# Shaping a nanobody interface against a YCII-related domain

The target was a YCII-related domain-containing protein from the Terrabacteria group, possibly a single domain of a longer chain. Its modelled binding site comprised a helical face and an adjoining, largely hydrophobic patch.

Target sequence: MPSWIYLLHPPRPDFAATMTDEESTVFGEHFAYLQQLLADGVLVLAGPTLGTVNTGIAVFEAPDEAAARAVMEADPTIVHGVVTGELREMRVSLLRGRD

Starting nanobody (VHH): DVQLVESGGGLVQAGGSLRLSCAASGFTFKKYVMYWGRQAPGKGREWVSFISPDSDFTAYASSVKGRFTISRDNAKNTLYLQMNNLKPEDTALYYCAKLVVEKGFYYTESWGQGTQVTVSS

This is the structural model for those sequences.
């Protein structure tokens, strides 16, 4: 099963420190979406970078690029237009617990 | 104080249905993502379903998709789970939860005490 990463680019620096109530609500939906992907065996790992630049990352499995893009585009942060998304195919060369 | 009180559990035959309710108080219910989780004896917690504040986004664990339906009534501060075609493997303590993402990406969860669902074969 091919592996993919999607990157979520927040709208401004210091996003985590300055989230509005509306943005926090959308990120609650986002976290729940990632929990679904994890429970369904799709998600490998996810989390944001900390500090002034808060890039979200999600590493996951999908059979092809169309399926991978559907996973990224269904993320509530993308659906609500809070962040912009970037999708790349990747190889998970090492993973703790697998290797 | 956040309070979440589940009800509607019970003993049911396989193939039967139950409707769970979760009464919420102590917070502005309509602002938050809500979800149902469950825990079978001797097993870890498993998420079941979640619903966005305005119900425009719902999702289900693959094990319950097509059988369970999450809904909410923001006027009554109540979350629901309609469970159809129940199977013995659905036997668990079912709890509702409030999920919040705060500034700095701190995640907080508040859970109810749960309501027991037992499905006999």
């Amino acid at each position: 099963m091919p592996s993919w990463i999607y990157l979520l680019h927040p709208p401004r620096p210091d996003f985590a420190a300055t989230m509005t109530d509306e943005e926090s609500t959308v990120f609650g939906e986002h976290f729940a979406y990632l929990q679904q992907l994890l429970a369904d065996g799709v998600l490998v790992l996810a989390g944001p970078t900390l500090g002034t630049v808060n890039t979200g990352i999600a590493v996951f499995e999908a059979p092809d690029e169309a399926a991978a893009r559907a996973v990224m585009e269904a993320d509530p942060t993308i659906v609500h237009g809070v962040v912009t998304g970037e999708l790349r195919e990747m190889r998970v060369s090492l993973l703790r617990g697998r290797d | 104080d956040v309070q979440l009180v589940e009800s509607g559990g019970g003993l049911v035959q396989a193939g039967g249905s139950l409707r769970l309710s979760c009464a919420a108080s102590g917070f502005t219910f309509k602002k938050y993502v809500m979800y149902w989780g469950r825990q079978a004896p001797g097993k870890g917690r498993e998420w079941v379903s979640f619903i966005s504040p305005d119900s425009d986004f719902t999702a289900y664990a693959s094990s319950v998709k097509g059988r369970f339906t999450i809904s909410r009534d923001n006027a009554k501060n109540t979350l629901y789970l309609q469970m159809n075609n129940l199977k013995p493997e659905d036997t668990a303590l079912y709890y509702c939860a409030k999920l919040v993402v705060e500034k700095g990406f701190y995640y907080t969860e508040s859970w109810g005490q749960g309501t027991q669902v037992t499905v006999s074969s």

Residues are numbered sequentially along each chain, not by an antibody scheme. Each step applied one or more swaps to the parent, meaning the best design up to that point. All structures and outcomes were computational predictions, and none was measured at the bench.

## The helical face and the CDR3 tip

Step 1, V33K, replaced a CDR1 valine that rested against target G28 and E29. The predicted effect was strongly negative, and no reliable pose emerged. Despite the nearby acid, lysine was probably too long and too costly to bury here.

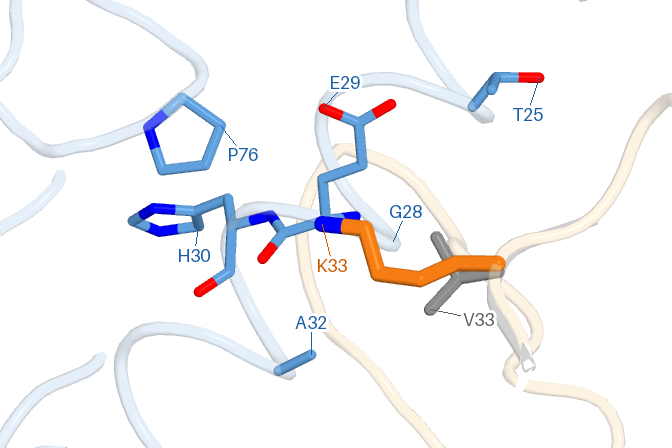
V33K laid onto the parent's pose near target G28 and E29, with the old side chain gray, the new one orange and target residues blue. Here and below, any dashes link polar atoms that lie close in one sampled model; the text goes by what most predictions agree on, which may be fewer bonds.

Step 2, F105M, altered the CDR3 residue nestled among target F15, A16, M19, F27, P48 and N54. The variant scored level with the parent and was not kept. Methionine retained all these neighbours except N54, suggesting that another large hydrophobic side chain could fill the patch.

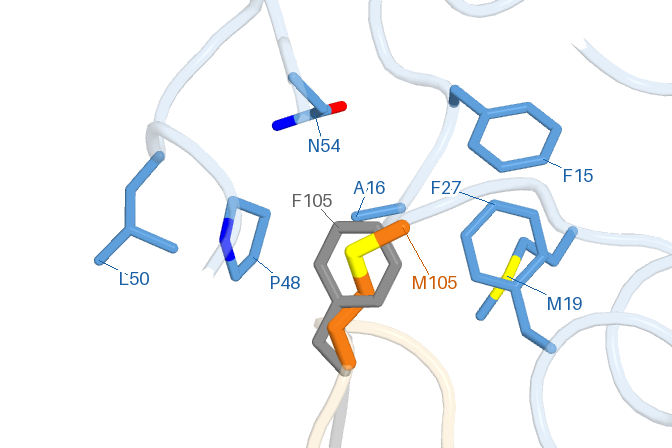
F105M among target F15, A16, M19, F27, P48 and N54.

In step 3, G104Y replaced a CDR3 glycine whose backbone hydrogen-bonded to that of target A16. The swap was predicted to be harmless, but was not carried forward. The bond survived and tyrosine reached target A17, while binder F50 lost target Y33, perhaps an even trade.

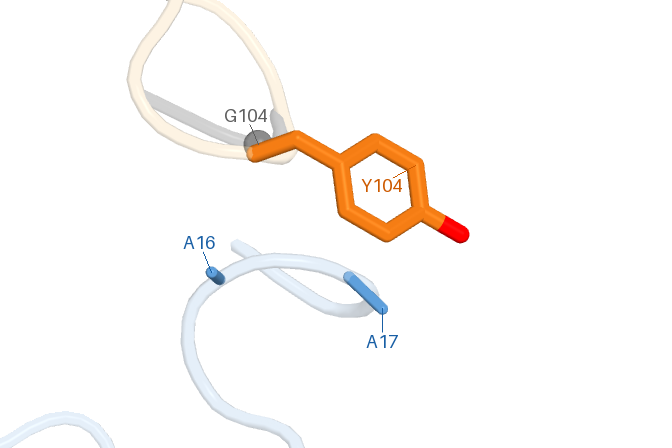
G104Y beside target A16 and A17.

Step 4, L99G, removed a CDR3 side chain lying against target G28 and F31. It was predicted to weaken binding greatly, and the nanobody could not be placed with confidence. A cavity or a more flexible loop could have been responsible.

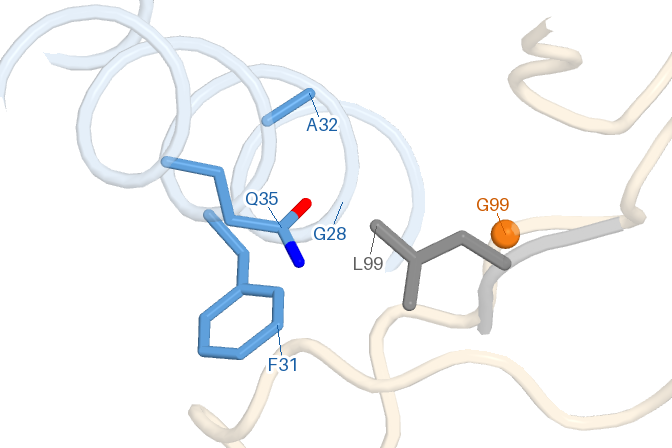
L99G laid onto the parent's pose near target G28 and F31.

Step 5 combined F50L+V101N. In CDR2, F50 had touched target A32 and Y33; in CDR3, V101 had touched target F27 and G28 and made a backbone hydrogen bond to S24. The pair scored far below the parent, without a dependable pose. Lost hydrophobic packing was plausible, but the blame could not be divided.

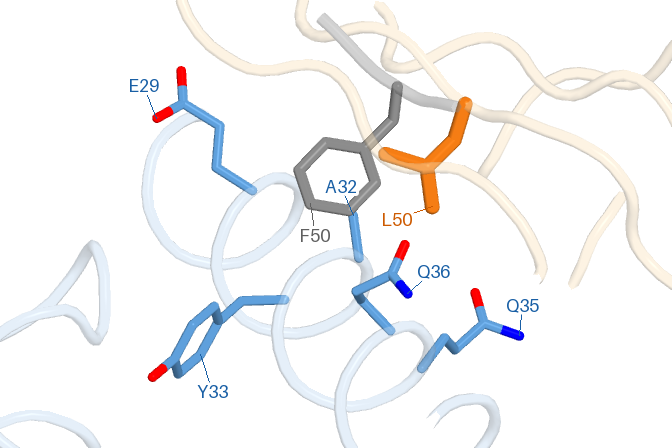
F50L near target A32, Y33, Q35 and Q36.

In step 6, K103R exchanged a CDR3 lysine adjoining target A17. The predicted effect was neutral, so the parent stood. Arginine kept that contact and added a hydrogen bond to the backbone of target M19, possibly too exposed to contribute much.

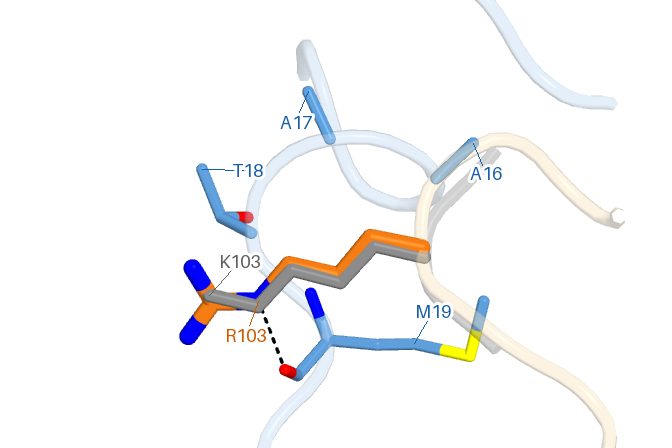
K103R beside target A17 and M19.

## CDR1 and CDR2 around target E29

Step 7, K30S+F57H, changed a CDR1 lysine with no persistent target contact and a CDR2 phenylalanine that grazed target E29 and A74. The combination was computed to be unfavorable. With no trustworthy pose, neither the cause nor the responsible swap could be identified.

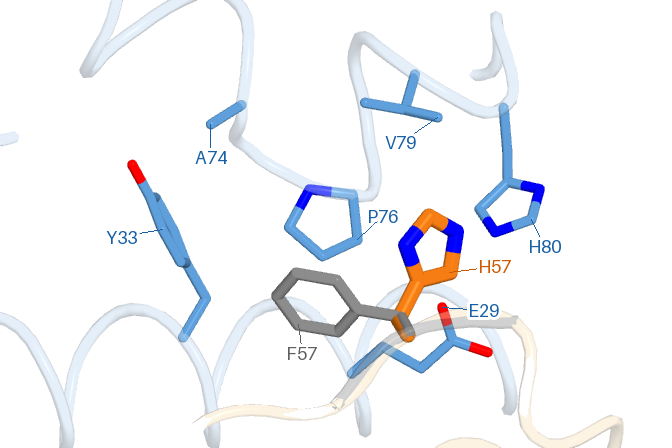
F57H laid onto the parent's pose near target E29, Y33, A74 and P76.

Step 8, S52G, removed a CDR2 side chain that leaned on target E29. The variant scored above the parent and replaced it. Glycine only brushed E29, but binder F57 gained target A32, binder F50 traded target Y33 for Q35, and binder K65 formed a salt bridge with target D40. The freed space may have let the nanobody settle differently along the helix.

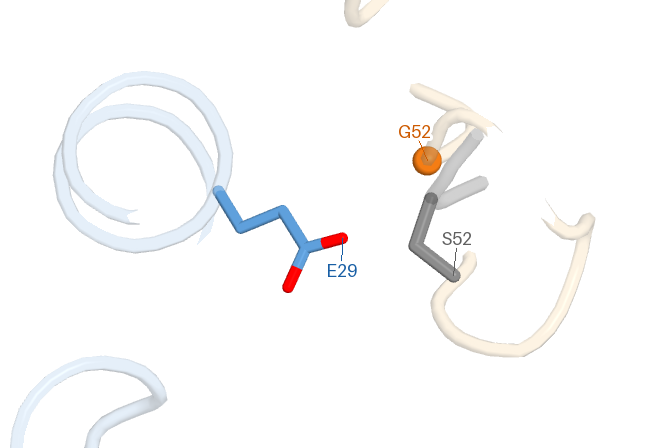
S52G beside target E29.

## The flanks of CDR3

In step 9, Y107I replaced a CDR3 tyrosine in contact with target F31. The swap was predicted to be helpful and was retained. Isoleucine met the same residue, so the contacts left the gain unexplained, although a compact nonpolar side chain may have fitted the ring better.

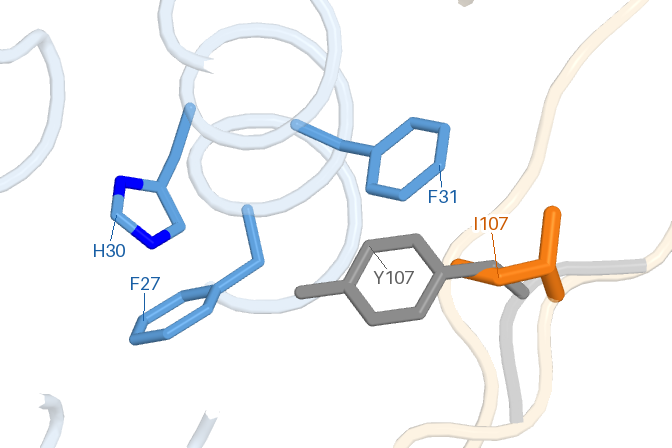
Y107I near target F27, H30 and F31.

Step 10, E102L, changed a CDR3 glutamate that only skimmed target M19 and S24. It was predicted to be very harmful, and the pose became uncertain. Such marginal contacts did not explain the loss; glutamate may have supported the loop's shape or suited a solvent-facing position.

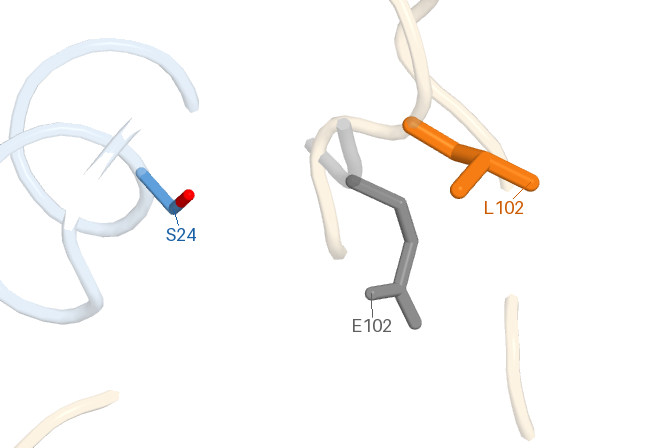
E102L beside target S24.

## The central helical face

Step 11, V33L, enlarged the CDR1 residue facing target G28 and E29. The predicted effect was positive, and the variant became the parent. Leucine kept both contacts, while binder F57 gained target P76 and binder L99 lost target G28. The site apparently accommodated extra nonpolar bulk more readily than lysine's charge.

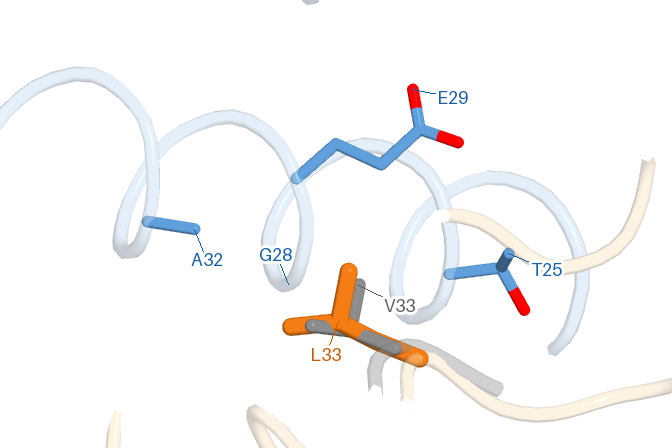
V33L against target G28 and E29.

Step 12, L33V+F50G, restored valine opposite target G28 and E29 and removed the CDR2 ring that touched target A32. Together they were predicted to strengthen binding, and both were carried forward. Valine kept its neighbours, whereas glycine made no lasting contact. Binder framework residues W47 and S62 gained hydrogen bonds to target Q35 and D40, respectively, although binder K31 lost its backbone bond to target T25 and binder D54 approached the like-charged target E29. This design differed from that of step 9 only by F50G, suggesting that removing the ring helped, perhaps by letting the framework come closer.

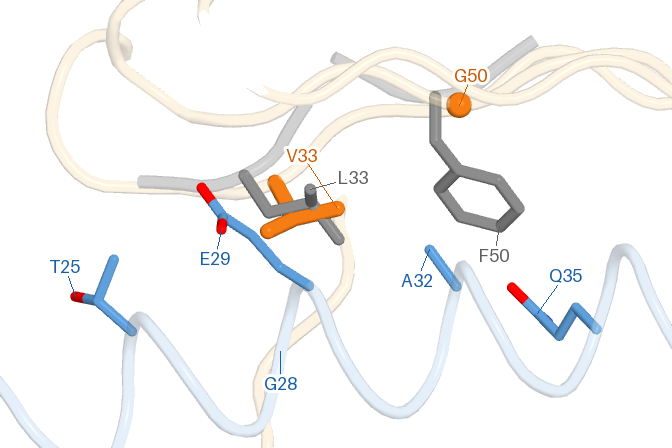
L33V+F50G near target G28, E29, A32 and Q35.

Step 13, P53R+L99N, replaced a CDR2 proline touching target T25 and E29 and the CDR3 leucine touching target F31. The variant scored far below the parent. Arginine kept only T25, asparagine still met F31, and binder D56 replaced D54 near target E29. Losing proline's rigidity or setting a polar amide against a phenyl ring could each have mattered.

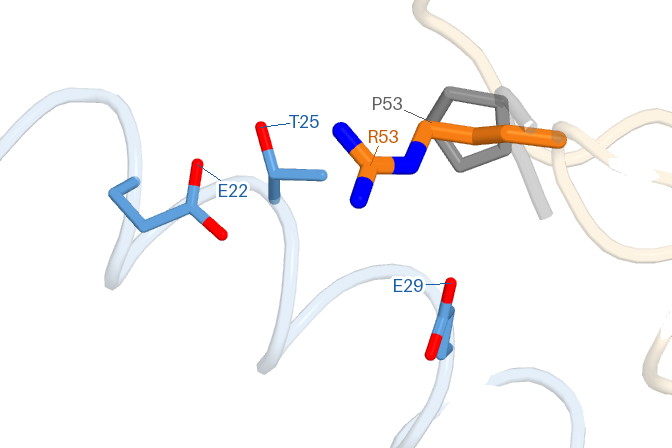
P53R near target E22, T25 and E29.

## CDR3 along the hydrophobic patch

In step 14, V101T altered the valine that lay on target F27 and G28 and bonded through its backbone to S24. The swap was computed to be highly unfavorable. Threonine preserved these contacts and added a hydrogen bond to the backbone of target S24, while binder L99 regained target G28. The contacts alone did not explain the loss, but burying a hydroxyl may have cost more than the new bond repaid.

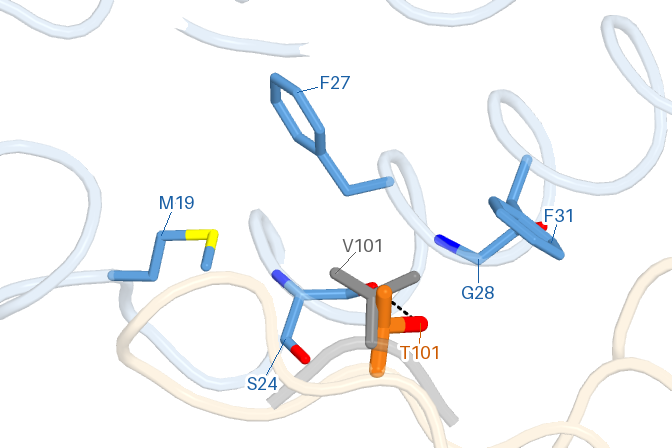
V101T near target S24, F27 and G28.

Step 15, F105V, shortened the side chain spanning target F15, A16, M19, F27, P48 and N54. Its predicted effect was negative. Valine reached only P48 and N54; binder V101 also lost its bond to target S24, and binder P53 and K103 lost target E29 and A17, respectively. Unlike methionine, valine seemed too small to seat the loop.

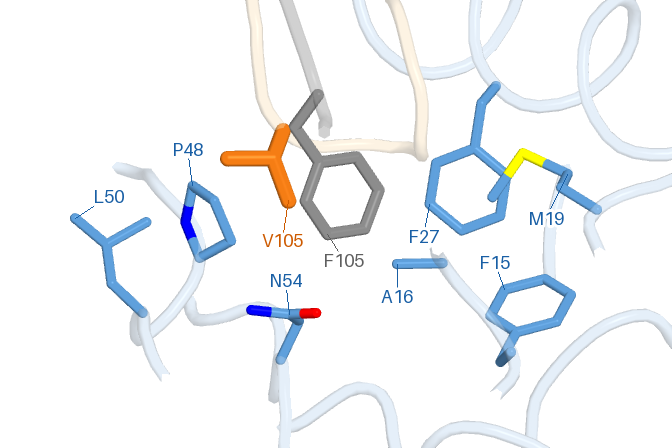
F105V among target F15, M19, F27, P48 and N54.

Step 16, G104K, revisited the glycine whose backbone paired with target A16. It was predicted to weaken binding sharply. The hydrogen bond persisted, so the contacts offered no explanation. Because tyrosine had been tolerated, albeit in an earlier parent, charge seemed a likelier cause than size.

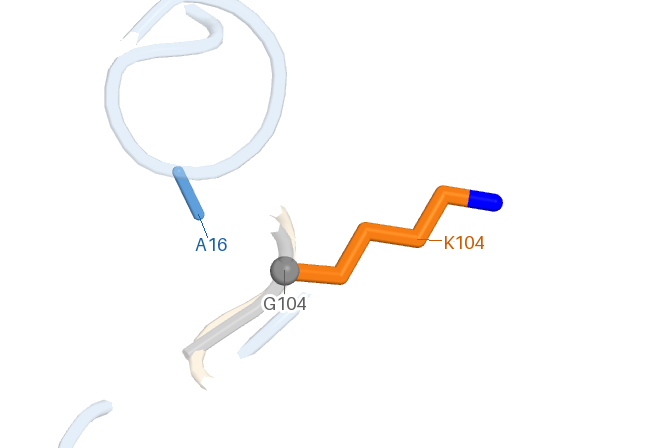
G104K beside target A16.

## The CDR2 turn

In step 17, P53H replaced the proline resting on target T25 and E29. The variant scored below the parent. Histidine kept only T25, and binder D56 came near target E29, as in the arginine-containing variant. Proline may have held the turn in a shape that kept these two acids apart.

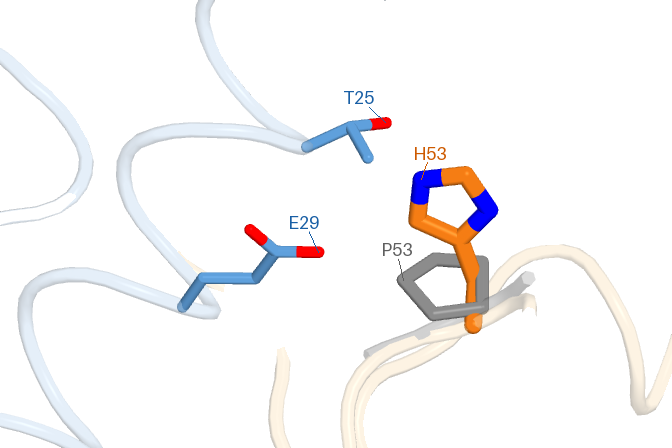
P53H beside target T25 and E29.

## The interface as a whole

The best design was that of step 12, which carried F50G+S52G+Y107I and scored far above the start, with a confidently predicted interface.

Final sequence: DVQLVESGGGLVQAGGSLRLSCAASGFTFKKYVMYWGRQAPGKGREWVSGIGPDSDFTAYASSVKGRFTISRDNAKNTLYLQMNNLKPEDTALYYCAKLVVEKGFYITESWGQGTQVTVSS

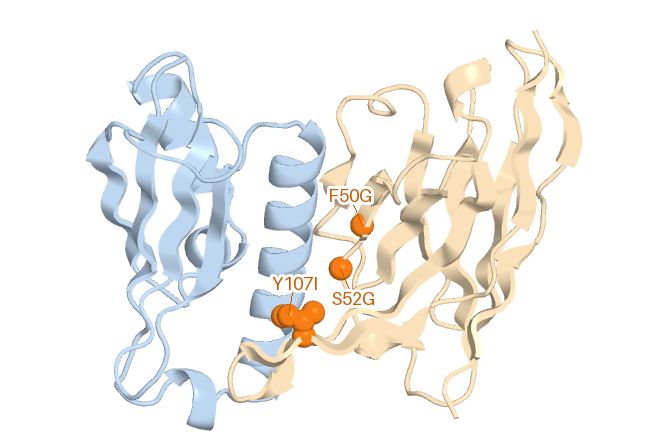
The final complex, with the target pale blue, the binder pale orange and side chains that differ from the start as orange spheres.

The predictions favored a hydrophobic CDR3 surface: a large side chain, phenylalanine or methionine, at binder position 105, valine at 101 over target F27 and G28, and leucine at 99 and isoleucine at 107 against target F31. Binder position 104 supplied a backbone hydrogen bond with either glycine or tyrosine, and 103 accepted lysine or arginine.

Along the helix, they favored an aliphatic residue at binder position 33, proline at 53 and glycines at 50 and 52. In that arrangement, binder F57 lay against target E29, A32, Y33 and P76, and the framework hydrogen-bonded to target Q35, Q36 and D40.

The binder changes they disfavored were lysine at 33 or 104, a polar side chain at 101, truncation at 99 or 105, histidine at 53 and leucine in place of E102. Overall, close nonpolar fit appeared to matter more than an added side-chain hydrogen bond.